# A nanobody against a Copia-like N-terminal domain

The target is a retrotransposon Copia-like N-terminal domain-containing protein from Phaseoleae.

Target sequence: MNEITPNMESYLYLHPSESSIVALVSPALDSNNYHSWSRSMITVLSAKNKVEFVNGNAPEPLKTDRMYGAWCRCNNMVVSWIVHSVSISIRQSILWMDKVEEIWSDLKSRYS

Starting nanobody, numbered sequentially along the chain: QVQLQESGGGLVQAGGSLRLSCAVSGSTSGIILMDWYRQAPGKQRELVASLLLTGRTDYADSVKGRFTITRDNAKNTVYLQMNSLKPEDTAVYYCHAFKLSSDESGKLYHYWGQGTQVTVSS

Backbone model:
């Protein structure tokens, strides 16, 4: 499988200086603040050109797709951002999920 | 590959203190958080303390104010200081690491130690 690098305008582009260890939203998600948290999270993800991972527009490509590696790196960066943006009790429940779509759907189902 | 080795468990009277250590070795670049879990007999493993790479610490309500998670980067070791121990704290304690590989694979990894027994007698 020959991987290609996404262009800088693509939602699959990940700037080399981007950090996986930042919280995107404060205060962290708890059982009482889902709507404000999700609105802020969507805003920041949109600014980072990653909102496609939470709105259904970044489906996982086939493993043979040239963009599979780029997709995985972006998905996992967004996973890390969500993990840093939630309370410990919520983190415990989502840490074992590896796809943003699953995590986001689960949080929406439980707290919206 | 990351290897985690816990130590410092043992038998202690209620009200006492113990410090658990988790020595971290191997390919540690990309670890984004380190945790302590515990598992009491017949119960599910529960997250008790979390240390994010940012320095943020979080604690389960059952241990807040009594347990402190810290890191010594020079020794590549994470600690759990446990004060005012109660019989309810009796469990096997596990060190856990969550790693995001920053290389081409971009994979998410979970690593566990073998656990260390803490027994708090009344």
């Amino acid at each position: 499988m020959n991987e290609i690098t996404p262009n800088m305008e693509s939602y699959l582009y990940l700037h080399p200086s981007e950090s996986s260890i930042v919280a995107l939203v404060s205060p962290a998600l708890d059982s009482n603040n889902y709507h404000s948290w999700s609105r802020s999270m969507i805003t920041v993800l949109s600014a980072k050109n990653k909102v496609e991972f939470v709105n259904g527009n970044a489906p996982e490509p086939l493993k043979t797709d040239r963009m599979y590696g780029a997709w995985c790196r972006c998905n996992n960066m967004v996973v890390s951002w969500i993990v840093h943006s939630v309370s410990i009790s919520i983190r415990q429940s989502i840490l074992w999920m590896d796809k943003v779509e699953e995590i986001w759907s689960d949080l929406k189902s439980r707290y919206s | 590959q990351v290897q985690l080795q816990e130590s410092g468990g043992g038998l202690v009277q209620a009200g006492g203190s113990l410090r658990l250590s988790c020595a971290v070795s191997g390919s540690t670049s990309g670890i984004i958080l380190m945790d302590w879990y515990r598992q009491a007999p017949g119960k599910q493993r529960e997250l008790v303390a979390s240390l994010l790479l940012t320095g943020r610490t979080d604690y389960a309500d059952s241990v807040k104010g009594r347990f402190t998670i810290t890191r010594d980067n020079a020794k590549n070791t994470v600690y759990l200081q446990m004060n005012s121990l109660k019989p309810e704290d009796t469990a096997v304690y596990y060190c856990h690491a969550f790693k995001l590989s920053s290389d081409e694979s971009g994979k998410l990894y979970h690593y566990w130690g073998q656990g260390t027994q803490v027994t708090v007698s009344s």

All structures and effects here come from comparing computed models of the complex, not from measurement.

## The target's Ile88, Arg91 and Leu95

The first design, Y59H, is predicted to stabilize the complex. Tyrosine and histidine at this CDR2 position both merely graze the target's Ile88, so the contacts do not explain the gain. The design becomes the parent.

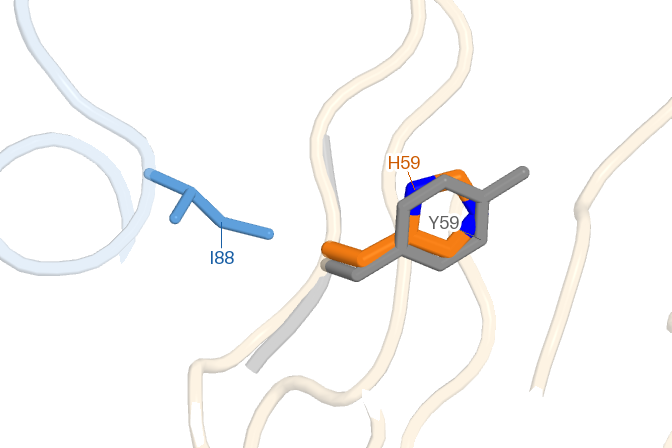
Y59H near Ile88, with the old side chain gray, the new one orange and target residues blue. Only one of the repeated predictions is pictured each time, with dashes for its possible hydrogen bonds; the text follows the consensus of the predictions, so the two can differ.

L33N+F98Y is far less likely to bind, by the model, and has no reliable pose. In the parent, Leu33 of CDR1 and Phe98 of CDR3 both rest against the target's Leu95. Adding polar groups to this hydrophobic cluster may be costly, though neither substitution is tested alone.

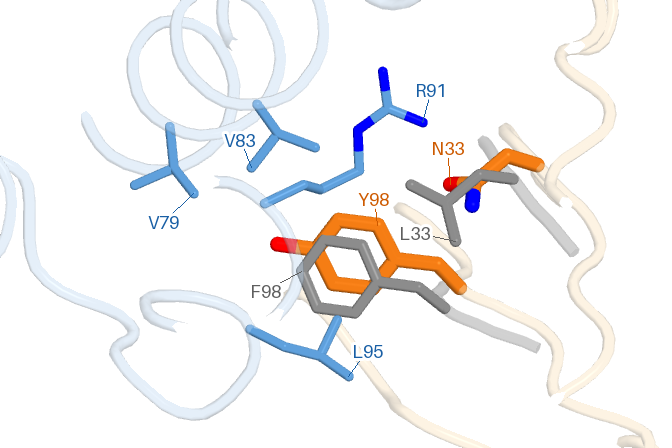
L33N+F98Y beside the target's Val79, Val83, Arg91 and Leu95.

D58E leaves predicted binding about the same. Like aspartate, the CDR2 glutamate lies against the target's Ile88 and forms a salt bridge with Arg91. The longer side chain also hydrogen-bonds to the Ile88 backbone, without evident benefit, and the parent is retained.

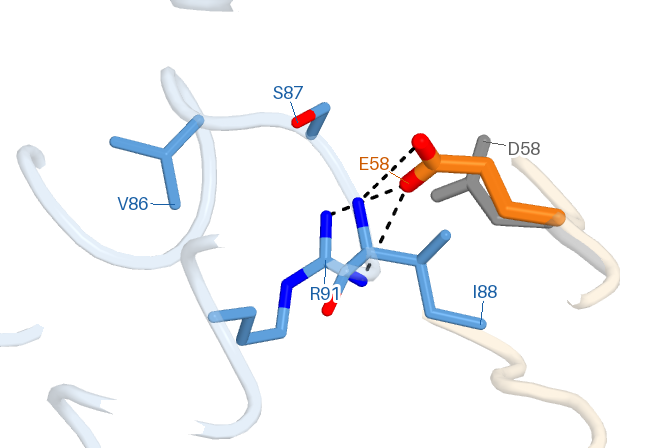
D58E with the target's Val86, Ser87, Ile88 and Arg91.

With S50W+T54L, the design falls far behind in the prediction and cannot be placed with confidence. In the parent's CDR2, Ser50 touches the target's Ile88 and hydrogen-bonds to Arg91, while Thr54 meets Ile21. Tryptophan may be too large for the serine's place, but the leucine could also contribute.

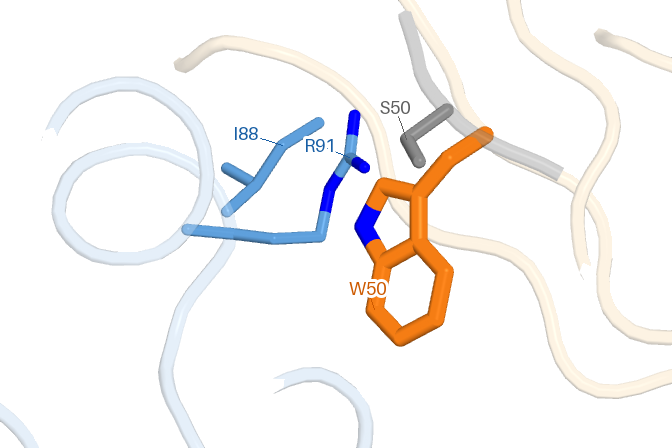
S50W next to the target's Ile88 and Arg91.

## The flanks of CDR3 and CDR2

S105T+H110I is predicted to impair binding severely, leaving no dependable pose. In the parent's CDR3, Ser105 only brushes the target, whereas His110 lies against the target's Leu95 and Trp96 and hydrogen-bonds to the Leu95 backbone. Isoleucine has neither a ring nor a polar side-chain group, making it the likelier cause.

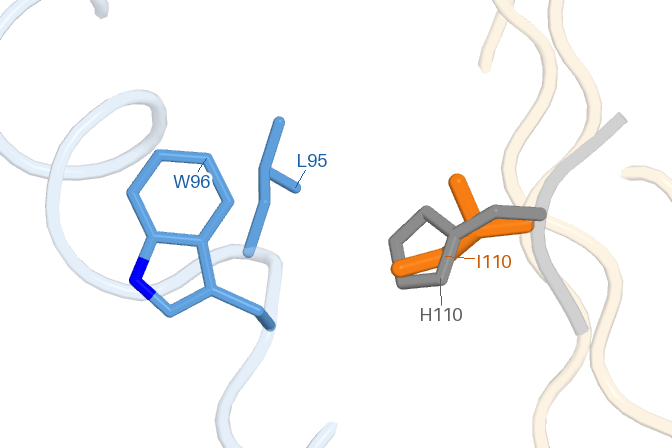
H110I beside the target's Leu95 and Trp96.

M34Y+D58E comes out ahead in the prediction and becomes the parent. Glu58 again keeps the salt bridge to the target's Arg91 and adds the hydrogen bond to the Ile88 backbone. Since D58E alone was neutral, the gain seems to require Tyr34 in CDR1. Neither methionine nor tyrosine there touches the target consistently, so the effect may be indirect.

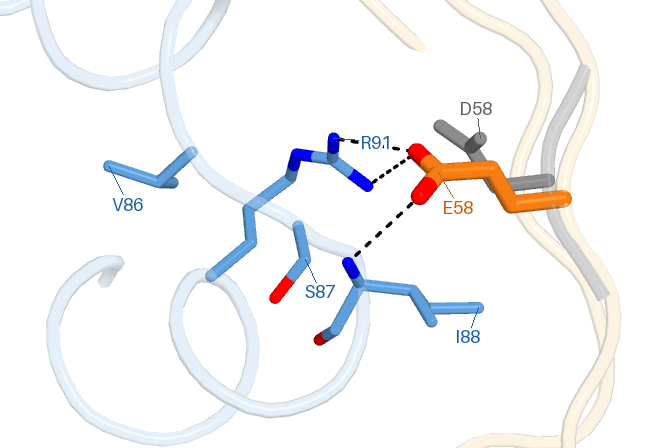
D58E among the target's Val86, Ser87, Ile88 and Arg91.

The model makes S102Q+H110Y much less likely to bind. In CDR3, Gln102 gives up a marginal contact with the target's Arg73, while Tyr110 reproduces histidine's contacts, including the hydrogen bond. Elsewhere, the binder's Leu33 and Leu108 lose the target's Leu95 and Val79, respectively. The larger ring may displace its neighbors, though the glutamine cannot be excluded.

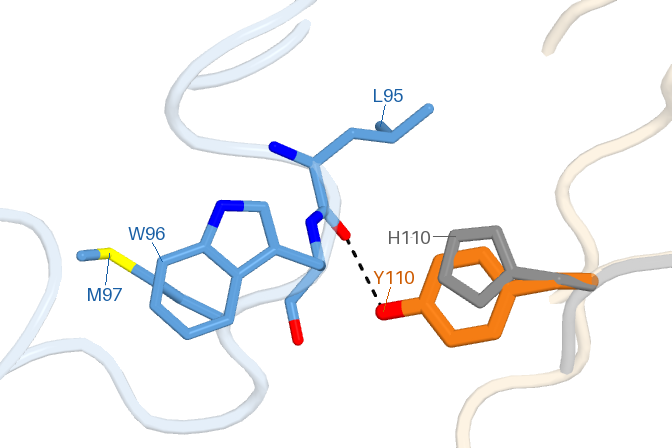
H110Y with the target's Leu95, Trp96 and Met97.

Predicted binding hardly changes with S50T+L100N, and the parent stays. Thr50 still touches the target's Arg91 but loses the hydrogen bond and the Ile88 contact. In CDR3, Asn100 replaces leucine's packing against the target's Ser80 with a hydrogen bond and also meets Asn76. Both changes may be tolerated, or they may offset each other.

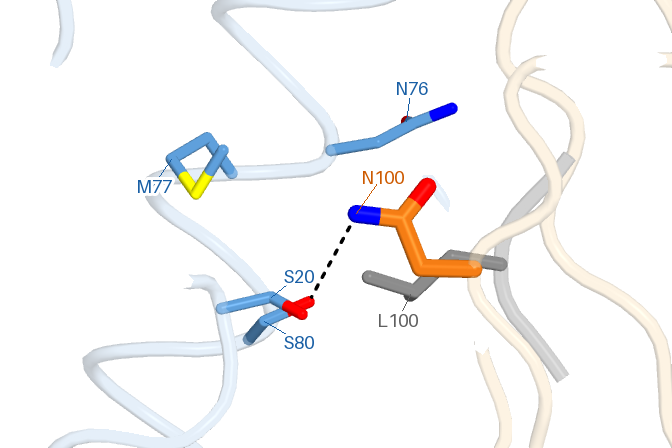
L100N near the target's Ser20, Asn76, Met77 and Ser80.

## The target's helix from Arg73 to His84

I32L+G106K is predicted to improve binding and is carried forward. In CDR1, Leu32 keeps the contacts with the target's Ser80 and His84, trades Ile21 for Ser20, and forms a backbone hydrogen bond to His84. In CDR3, where glycine only skimmed the helix, Lys106 lies along the target's Arg73 and hydrogen-bonds through its backbone to Asn76. The binder's Thr54 and Phe98 also gain contacts. Both loops appear better seated, although the credit cannot be divided.

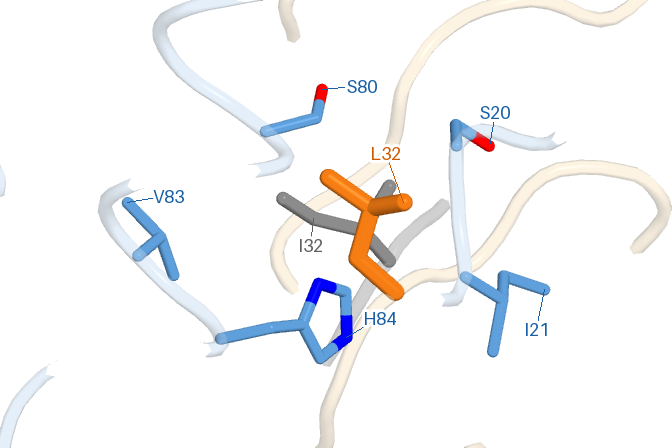
I32L with the target's Ser20, Ile21, Ser80, Val83 and His84.

L32I+S105Y is predicted to destabilize the complex. Restoring isoleucine removes the backbone hydrogen bond to the target's His84, and the binder's Thr54, Phe98 and Leu100 each lose a contact. Tyr105 gains packing against the target's Arg73 and a backbone hydrogen bond to Asn76, yet the pair still trails. This is consistent with a preference for leucine at 32, without isolating it.

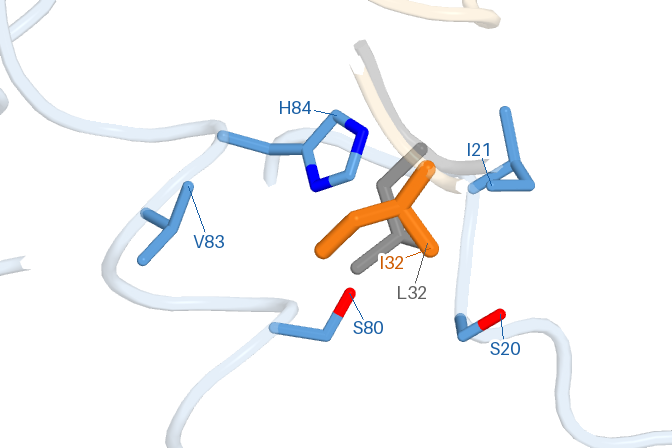
L32I beside the target's Ser20, Ile21, Ser80, Val83 and His84.

L52F+L100R drops far behind in the prediction, with no trustworthy pose. The parent's Leu52, in CDR2, fits against the target's His84 and Arg91, and its Leu100 against Asn76 and Met77. Both replacements are larger and one adds charge, so crowding at either site is plausible.

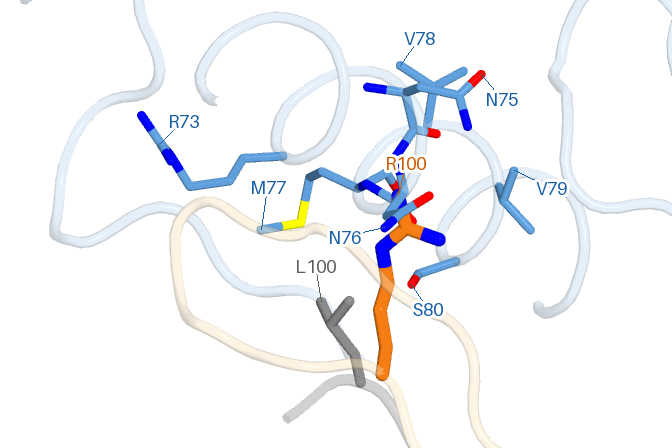
L100R, laid onto the parent's pose, beside the target's Arg73 and Asn75 through Ser80.

By the model, L100M+L108R is less likely to bind. Met100 exchanges the target's Met77 for Val79 and Ser80. In the same loop, Arg108 gives up leucine's hydrophobic contact with Val79 and hydrogen-bonds to Asn76 and the Asp98 backbone. The binder's Leu32 and Leu47 lose backbone hydrogen bonds, suggesting that the new polar contacts come at the price of a shifted fit.

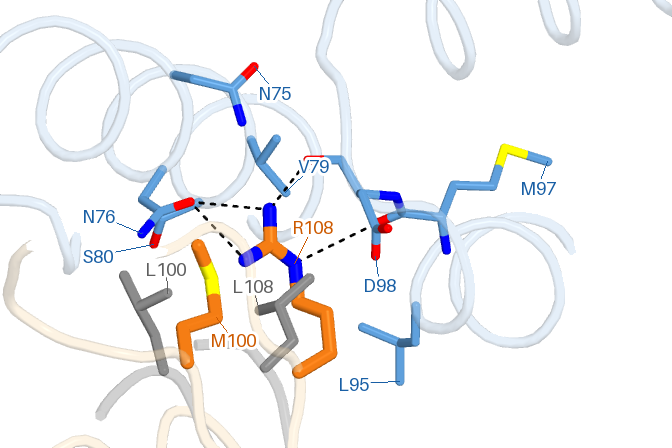
L100M+L108R, with the parent laid onto the new pose, near the target's Asn76, Val79, Ser80 and Asp98.

The single substitution L52Y is predicted to impair binding. Tyrosine still meets the target's His84 and now hydrogen-bonds to Arg91, which also gains a salt bridge with the binder's Asp35. However, the binder's Leu32 loses its hydrogen bond to His84, and Thr54 leaves Val22 and His84. An aromatic ring seems to fit poorly here, as L52F+L100R also suggests.

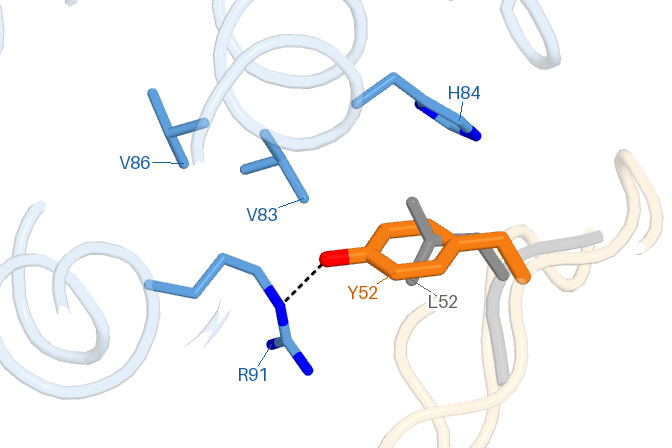
L52Y with the target's Val83, His84, Val86 and Arg91.

## CDR3 and the target's Ile21 loop

I31V+H110F is predicted to destabilize the complex greatly. CDR1 position 31 stays at the fringe of the target's Ile21. Phe110 still touches the target's Leu95 but cannot hydrogen-bond to its backbone, and the binder's framework Trp112 loses Trp96. These losses point toward position 110, where a ring alone appears insufficient.

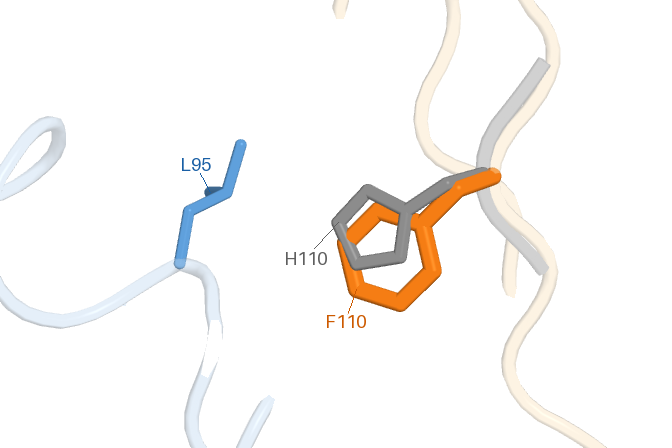
H110F against the target's Leu95.

E104Q comes out behind in the prediction. The CDR3 glutamate has only slight contact with the target's Arg73, while glutamine hydrogen-bonds to Glu3 and touches Gly69. Removing the negative charge may forfeit a longer-range attraction to Arg73 that the new contacts do not repay.

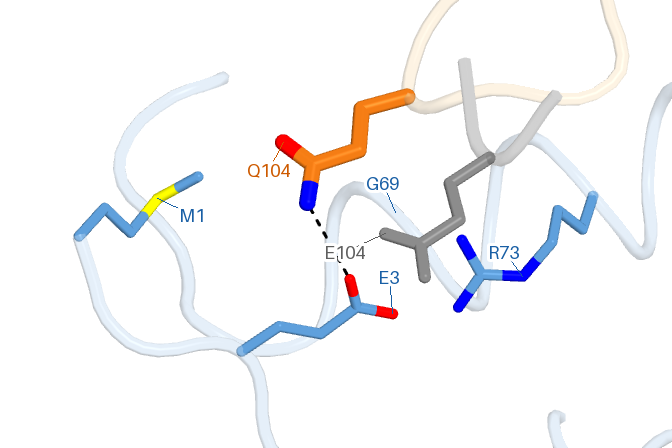
E104Q, with the parent laid onto the new pose, near the target's Met1, Glu3, Gly69 and Arg73.

A large impairment of binding is predicted for L53D+F98L. In CDR2, Asp53 keeps the contact with the target's Ile21 and hydrogen-bonds to His84, but puts a charge beside a hydrophobic residue. Leu98 retains the target's Leu95 but no longer reaches Val83, and the binder's Leu32 again loses its bond to His84. Either substitution could be responsible.

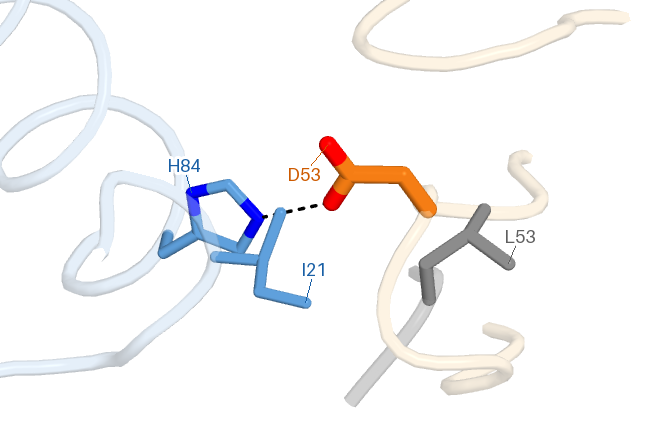
L53D beside the target's Ile21 and His84.

I31F+H110I is far less likely to bind, by the model, and yields no credible pose. Phenylalanine adds bulk where Ile31 just grazes the target's Ile21, while isoleucine removes the side-chain hydrogen bond from His110 to the target's Leu95. Every design replacing His110 fares much worse, although each carries a second substitution.

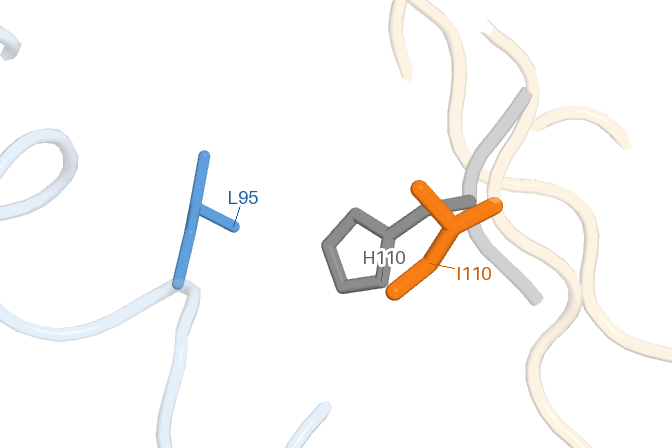
H110I, laid onto the parent's pose, next to the target's Leu95.

## The complete interface

The best design combines I32L+M34Y+D58E+Y59H+G106K. It comes out far ahead of the starting nanobody in the prediction, with a confidently modelled interface.

Final sequence: QVQLQESGGGLVQAGGSLRLSCAVSGSTSGILLYDWYRQAPGKQRELVASLLLTGRTEHADSVKGRFTITRDNAKNTVYLQMNSLKPEDTAVYYCHAFKLSSDESKKLYHYWGQGTQVTVSS

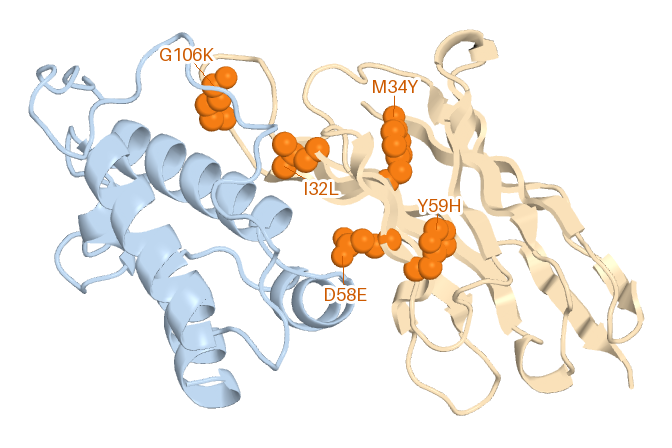
The final complex, with the target pale blue, the binder pale orange and side chains that differ from the start as orange spheres.

The predictions favor compact hydrophobic side chains around the target's His84 and Ile21, supplied by the binder's Leu32, Leu52 and Leu53. Near the target's Ile88 and Arg91, they favor a small residue at 50 and accept either acid at 58. The patch formed by the target's Val79, Val83, Leu95 and Trp96 suits the binder's Leu108, Phe98, His110 and Trp112, with histidine offering both a small ring and a hydrogen bond. Glu104 and Lys106 face the target's Arg73, while Tyr34 and His59 are favored for reasons the contacts do not reveal.

The predictions argue against aromatic bulk at 52 and neutralizing Glu104. On the evidence of paired substitutions, they also disfavor replacing His110 or Phe98, placing tryptophan at 50, and introducing arginine at 100 or 108. An added hydrogen bond is not enough to recommend a substitution, particularly when neighboring residues lose their contacts.